# Tuning a nanobody against 5-hydroxyisourate hydrolase

An arginine sits in a loop of 5-hydroxyisourate hydrolase, bringing a positive charge to a site it shares with histidines and leucines on the enzyme's strands. This surface is the target for a series of nanobody designs.

Target sequence: MSKITSHVLDASRGKPAEGVPISLERNNDGKWVELSKASTNSDGRAPDLWSDGMKLEAGIYRLTFDTQKYFQSIGVKGFYPHVPIVFEIHDAAQHYHVPLLISPFSYSTYRGS

Starting nanobody: QVQLVESGGGLVQPGGSLRLSCAASGRADFGRTMAMAAWFRQAPGQGLEAVATIFTNFGTSYYADSVKGRFTISRDNSKNTLYLQMNSLRAEDTAVYYCAAAESLEDLNYYWGQGTLVTVSS

This is the structural model for those sequences.
């Protein structure tokens, strides 16, 4: 099933990051158009980010993670107000899993499985 | 079968240094089959705390604020061994230290070592 999914791991605590707000946007002719919003659950996943009625198209996408809200909720001060990850989809028939590893002063992303 | 065996714990004075080792065997390979490895600790009467984490494919390391600048996580893939170098030790670093590893970042199902005790006392 072609879709965009994500997973947030708190690397500094070795746990899934629960309660991270995520927005998904597509770039339409230089303008970002919001497709969905969700928050991560107790497993660090955001199943509501991609609903069954959504159709994946080729294009440029942005996932924005409100990591500041997450760190504030656990009493930690982080360096980043939020984390935007921009990526391009060429083949709309694939599943694109874009996880985020977070810590207060660092993050990493990759294309997952 | 995954096995993780810690060693290197002991008694050390404040300000001292200690290096913990975690030897992996069986299906566990810190450079290939494990997506991440970490050191956790549990002080008496406290919960588990992640101390340092290393990610296989990115080579990035993460540290708890309480140990940042003093502890270094590393691995030697030729010996299939994870290390924790602990410098400038303090009394509050006293804990049982556990080696942990997960095969997937999607399902943080840790394999655990049995633990090694570190006591920092004058």
């Amino acid at each position: 099933m072609s879709k965009i999914t994500s997973h947030v791991l708190d690397a500094s605590r070795g746990k899934p990051a629960e309660g991270v707000p995520i927005s998904l946007e597509r770039n339409n002719d230089g303008k970002w158009v919001e497709l969905s919003k969700a928050s991560t659950n107790s497993d660090g996943r955001a199943p509501d980010l991609w609903s069954d009625g959504m159709k994946l198209e080729a294009g440029i996408y942005r996932l924005t993670f409100d990591t500041q809200k997450y760190f504030q909720s656990i009493g930690v001060k982080g360096f980043y107000p939020h984390v935007p990850i921009v990526f391009e989809i060429h083949d709309a028939a694939q599943h694109y899993h874009v996880p985020l590893l977070i810590s207060p002063f660092s993050y990493s992303t990759y294309r997952g499985s | 079968q995954v096995q993780l065996v810690e060693s290197g714990g002991g008694l050390v004075q404040p300000g001292g240094s200690l290096r913990l080792s975690c030897a992996a065997s069986g299906r566990a390979d810190f450079g290939r089959t494990m997506a991440m490895a970490a050191w956790f600790r549990q002080a008496p009467g406290q919960g588990l705390e992640a101390v340092a984490t290393i990610f296989t494919n990115f080579g990035t390391s993460y540290y708890a604020d309480s140990v940042k600048g003093r502890f270094t996580i590393s691995r030697d893939n030729s010996k299939n061994t994870l290390y924790l170098q602990m410098n400038s030790l303090r009394a509050e670093d006293t804990a049982v230290y556990y080696c942990a590893a997960a095969e997937s970042l999607e399902d943080l199902n840790y394999y655990w070592g049995q633990g090694t005790l570190v006591t920092v006392s004058s």

All structures and binding changes here come from computational prediction, not measurement. Residues are numbered sequentially along each chain, with no antibody numbering scheme. The starting nanobody is the first running best.

## Design 1: F55M

Problem: Where does F55M stand relative to the running best?

Solution: About level in predicted binding, so it is set aside. Phe55, in the binder's CDR2, rests against target Leu9, Ala11 and Leu101, while methionine keeps only Ala11. Binder Glu106 also stops packing on target His97. New contacts, from binder Met36 to target Gly14 and binder Tyr62 to target Ser12, may compensate.

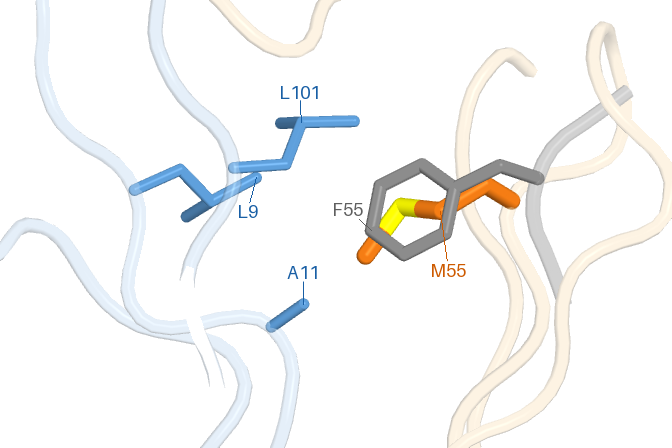
F55M, with the old side chain gray, the new one orange, and target Leu9, Ala11 and Leu101 blue. The close-ups each come from a single predicted structure, whose polar contacts are dashed; the text goes by what most predictions agree on, which may be fewer bonds.

## Design 2: T60H

Problem: Does T60H enhance predicted affinity?

Solution: No, it is comparable, and threonine stays. CDR2's Thr60 has no lasting contact, whereas histidine hydrogen-bonds to target Ser108. That bond may merely replace one with water.

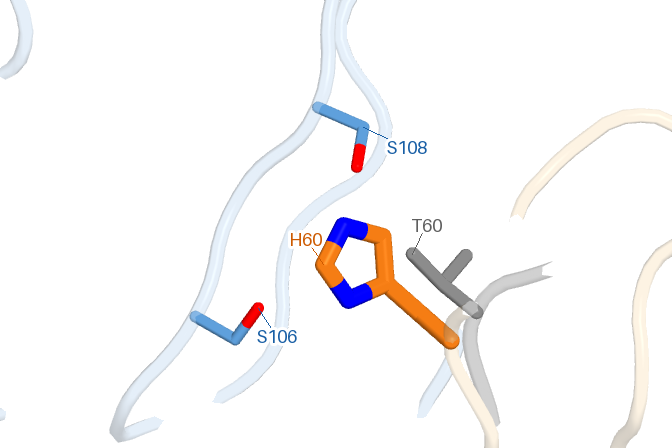
T60H beside target Ser106 and Ser108.

## Design 3: L108V

Problem: Is L108V enhancing, neutral or detrimental?

Solution: Detrimental, the model predicts. Leu108 in CDR3 nestles against target Leu9, Lys15 and Pro16. With valine, the nanobody cannot be placed reliably, perhaps because the shorter side chain falls short of this patch.

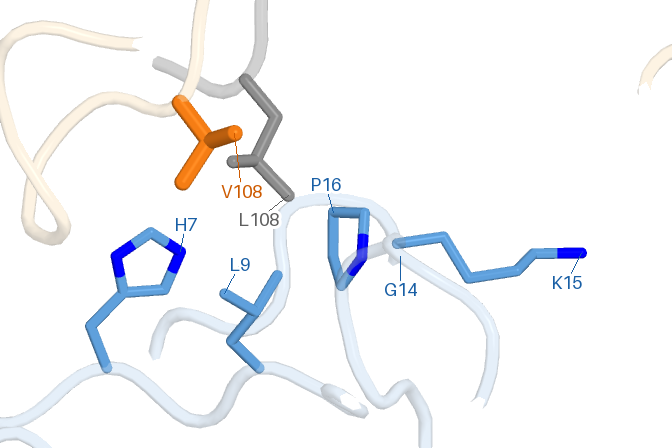
L108V near target Leu9, Lys15 and Pro16.

## Design 4: T53F/E106Q

Problem: Where does T53F/E106Q rank against the running best?

Solution: Behind it in predicted binding. CDR2's Thr53 hydrogen-bonds to the backbone of target Ala11. CDR3's Glu106 hydrogen-bonds to target His7 and His97 and forms a salt bridge with Arg45. The mutations remove a hydroxyl and a charge, and no dependable pose emerges. Either could be responsible.

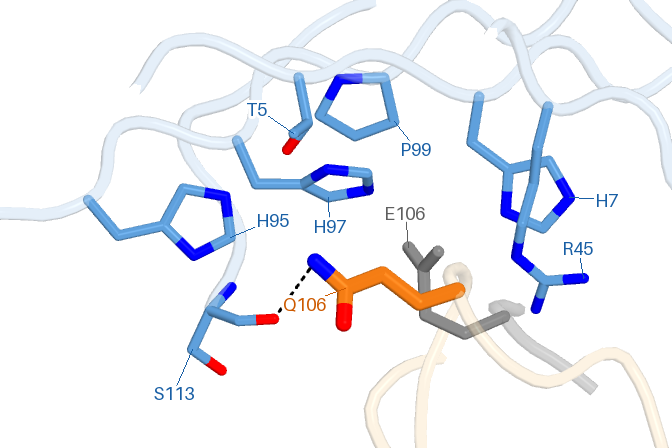
E106Q among target His7, Arg45 and His97.

## Design 5: F58L

Problem: Does F58L show higher modelled affinity?

Solution: No, it is similar, so phenylalanine remains. CDR2's Phe58 lies against target Leu101 and Tyr110. Leucine retains only Leu101, suggesting that the ring's contact with the tyrosine is dispensable.

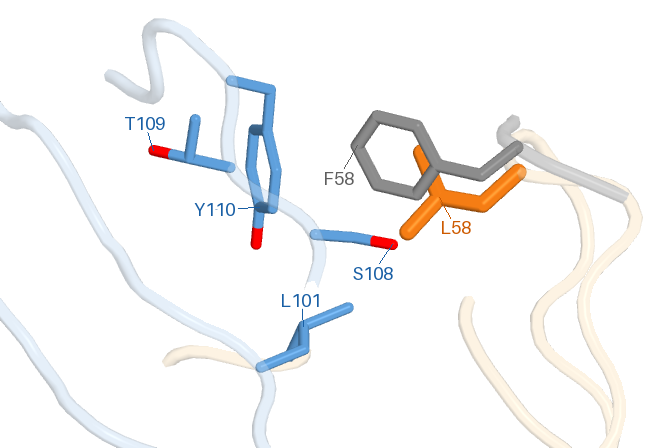
F58L beside target Leu101 and Tyr110.

## Design 6: L108D

Problem: Does L108D help, harm or leave predicted affinity unchanged?

Solution: It harms it. Aspartate puts a charge where binder Leu108 meets target Leu9, Lys15 and Pro16, and the pose becomes uncertain. Together with valine's result, this suggests the patch prefers a longer hydrophobic side chain, despite its lysine.

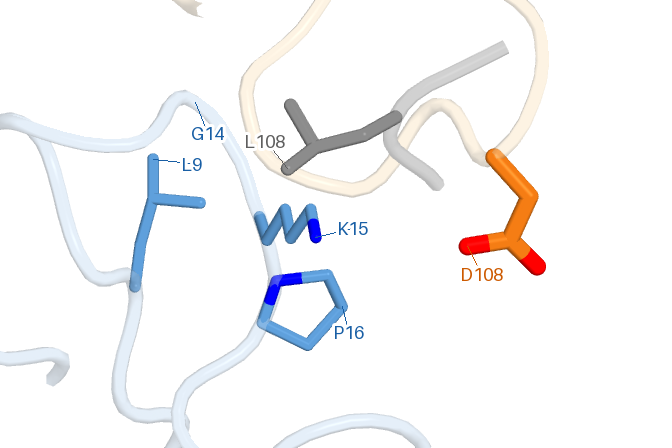
L108D laid onto the earlier pose, near target Leu9, Lys15 and Pro16.

## Design 7: Y62H/D107N

Problem: Where does Y62H/D107N stand against the running best?

Solution: Far ahead in predicted binding, and both mutations carry forward. CDR2's Tyr62 touches target Ala11 and Ser103 and hydrogen-bonds to Ser108, while the smaller histidine settles against Ala11 and Ser12. In CDR3, Asp107's salt bridge with target Arg45 gives way to a glancing contact from asparagine. These contacts do not explain the gain, and neither mutation can take sole credit.

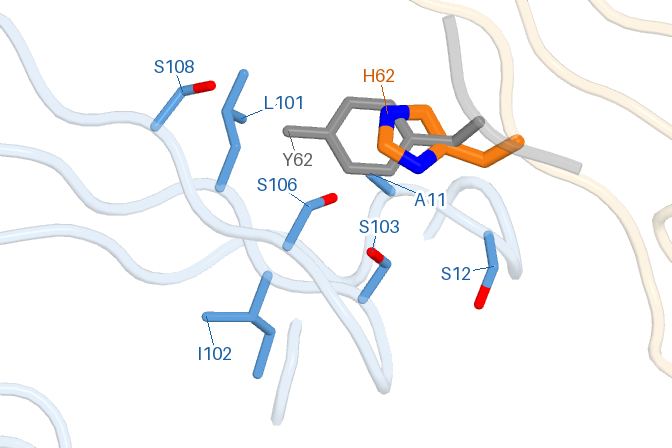
Y62H among target Ala11, Ser12, Ser103 and Ser108.

## Design 8: F55M/H62K

Problem: Does F55M/H62K enhance predicted affinity?

Solution: No, it is greatly diminished. Binder Phe55 contacts target Ala11 and Leu101, and binder His62 contacts target Ala11 and Ser12. Replacing both rings with flexible chains leaves no convincing pose. F55M is tolerated in the starting design, so lysine is the likelier cause, though the background differs.

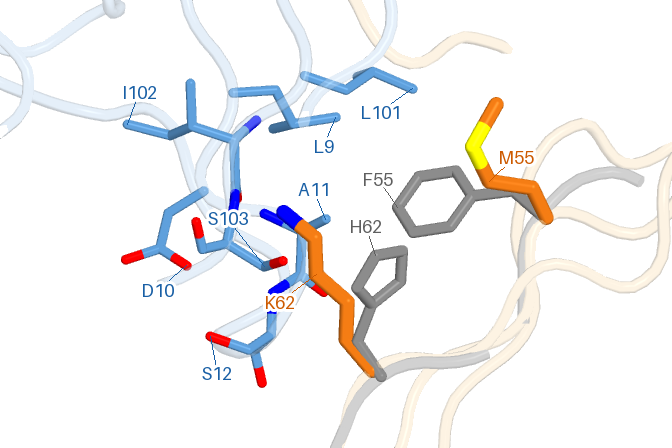
F55M/H62K laid onto the earlier pose, with target Ala11, Ser12 and Leu101.

## Design 9: H62Y/E106D

Problem: Is H62Y/E106D enhancing, neutral or detrimental?

Solution: Strongly detrimental in the prediction. Tyrosine returns in place of binder His62, beside target Ala11 and Ser12, while the binder's acid facing target His7, His97 and Arg45 shortens by a carbon. The pose is unreliable, and the two effects cannot be separated.

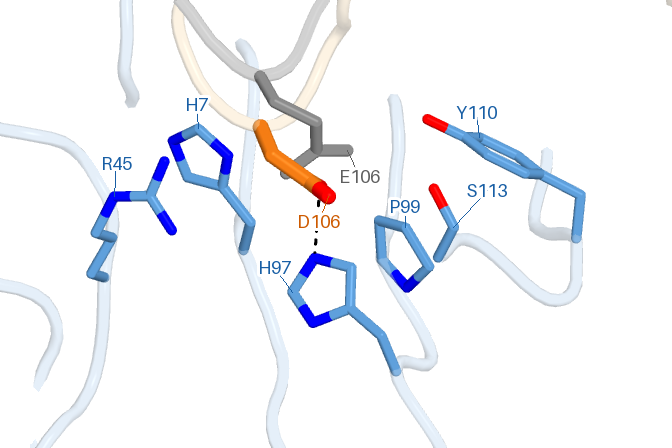
E106D near target His7, Arg45 and His97.

## Design 10: F55I

Problem: How does F55I compare with the running best?

Solution: It moves ahead in predicted binding and is kept. Binder Phe55 leans on target Ala11 and Leu101, whereas isoleucine only grazes Leu101. Meanwhile, binder Glu106 gains packing against target His7. The compact, branched side chain may let the rest of the interface settle better.

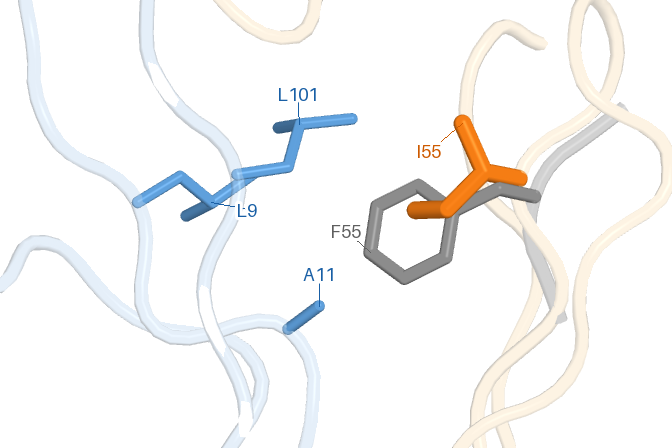
F55I beside target Leu9, Ala11 and Leu101.

## Design 11: L105S/E106R

Problem: Does L105S/E106R raise modelled affinity?

Solution: No, it falls sharply. Serine removes the hydrophobic side chain that CDR3's Leu105 sets against target Leu9 and Leu101, and arginine reverses the charge facing target Arg45. Lost packing, repulsion or both could explain why the model finds no firm placement.

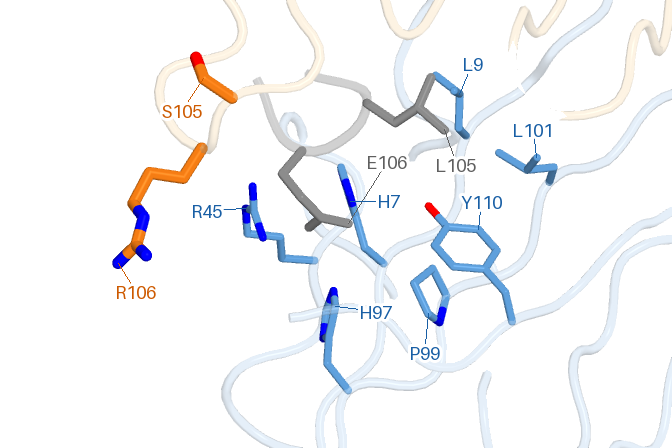
L105S/E106R laid onto the earlier pose, with target Leu9, Arg45 and Leu101.

## Design 12: E106D

Problem: Is E106D alone helpful, neutral or harmful?

Solution: Very harmful to predicted affinity. The binder's aspartate keeps the hydrogen bond to target His7 and its own backbone's bond to target Arg45. It loses the salt bridge, the packing on His7 and all contact with His97. Binder Phe58 also leaves target Ser108. Since the charge is unchanged, reach appears to matter.

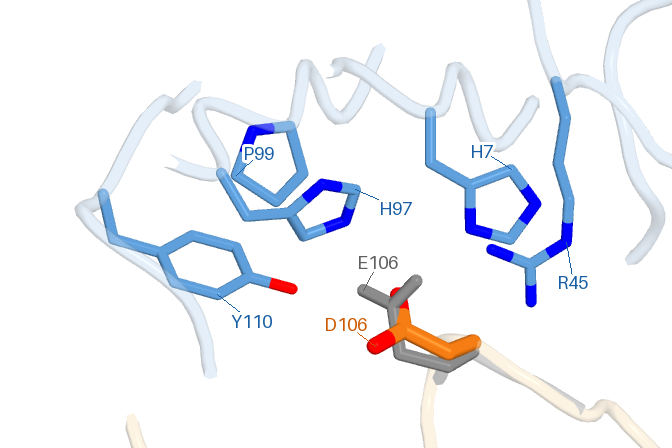
E106D among target His7, Arg45 and His97.

## Design 13: N107Q

Problem: Where does N107Q fall relative to the running best?

Solution: Roughly level in predicted binding, so asparagine stays. Binder Asn107 only brushes target Arg45, and glutamine finds no steady partner, so there seems little to lose here. Binder Glu106 also gives up its packing on target His7, at no evident cost.

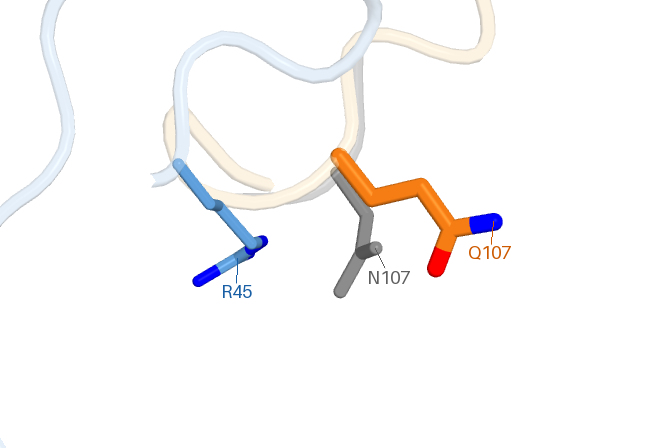
N107Q beside target Arg45.

## Design 14: E106Y

Problem: Does E106Y enhance predicted affinity?

Solution: No, it is much diminished. A bulky, neutral ring replaces the binder carboxylate that links target His7, His97 and Arg45, and no trustworthy pose results. Tyrosine probably suits neither the space nor the charge.

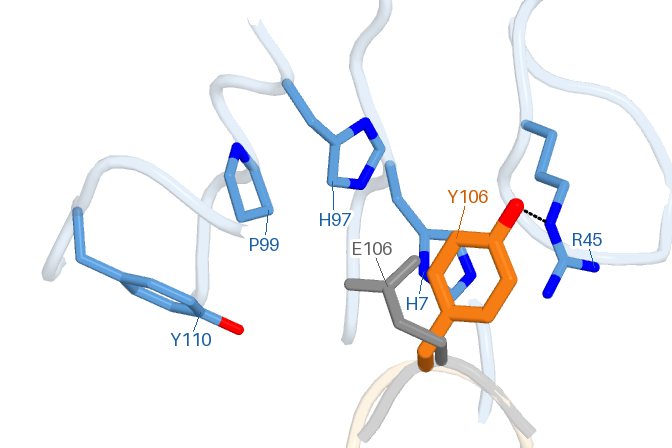
E106Y near target His7, Arg45 and His97.

## Design 15: N57M

Problem: Is N57M enhancing, neutral or detrimental?

Solution: Enhancing, by prediction, and it joins the running best. CDR2's Asn57 has no stable contact, while methionine reaches target Tyr110. Its long, sulfur-containing chain suits an aromatic ring, which plausibly explains the gain.

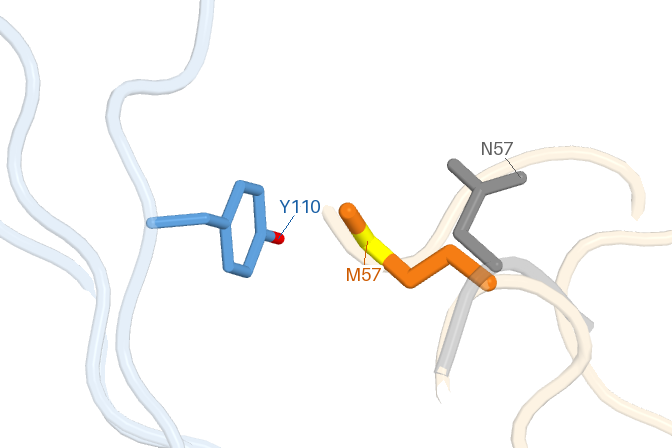
N57M beside target Tyr110.

## Design 16: H62F

Problem: Where does H62F stand relative to the running best?

Solution: Behind it in predicted binding. Phenylalanine keeps binder His62's contacts with target Ala11 and Ser12 and adds Ser103, so contacts alone do not explain the drop. A smaller, polar ring may be more at home among these serines.

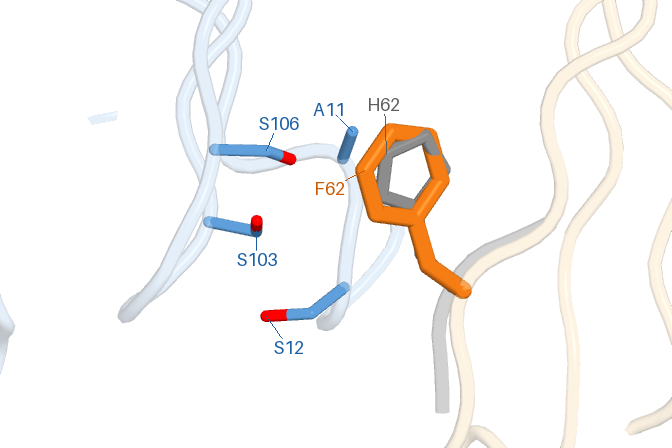
H62F among target Ala11, Ser12 and Ser103.

## What this target wants

The best design overall carries F55I/N57M/Y62H/D107N. It has a confidently modelled interface and ranks far above the start in predicted binding.

Final sequence: QVQLVESGGGLVQPGGSLRLSCAASGRADFGRTMAMAAWFRQAPGQGLEAVATIITMFGTSHYADSVKGRFTISRDNSKNTLYLQMNSLRAEDTAVYYCAAAESLENLNYYWGQGTLVTVSS

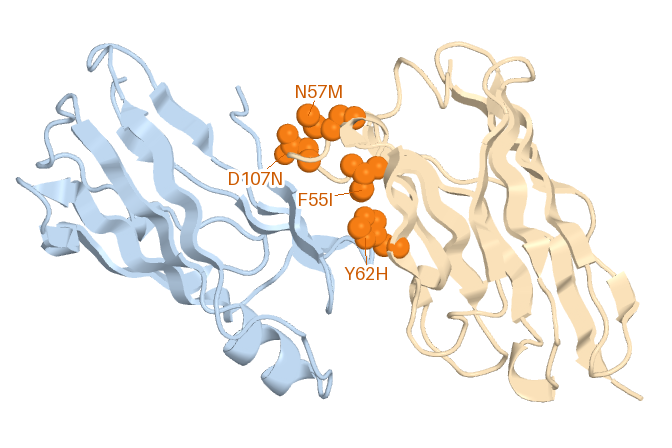
The final complex, with the target pale blue, the binder pale orange and side chains that differ from the start as orange spheres.

Above all, the predictions favor glutamate at binder position 106, with the charge and length to engage target His7, His97 and Arg45. Every design that replaces it falls behind. On either side, binder Leu105 and Leu108 pack around target Leu9. Valine and aspartate both fare worse at 108, while Leu105 is never tested alone.

In CDR2, the predictions favor isoleucine at 55, methionine at 57 to reach target Tyr110, and histidine over phenylalanine at 62. Binder Thr53 and CDR3's own Tyr110 hydrogen-bond to the target backbone, though their individual importance is unknown. Binder positions 58, 60 and 107 tolerate the single mutations tried.

The changes the model disfavors are shortening or removing the central acid, shrinking or charging binder Leu108, and putting a purely hydrophobic ring among the target's serines.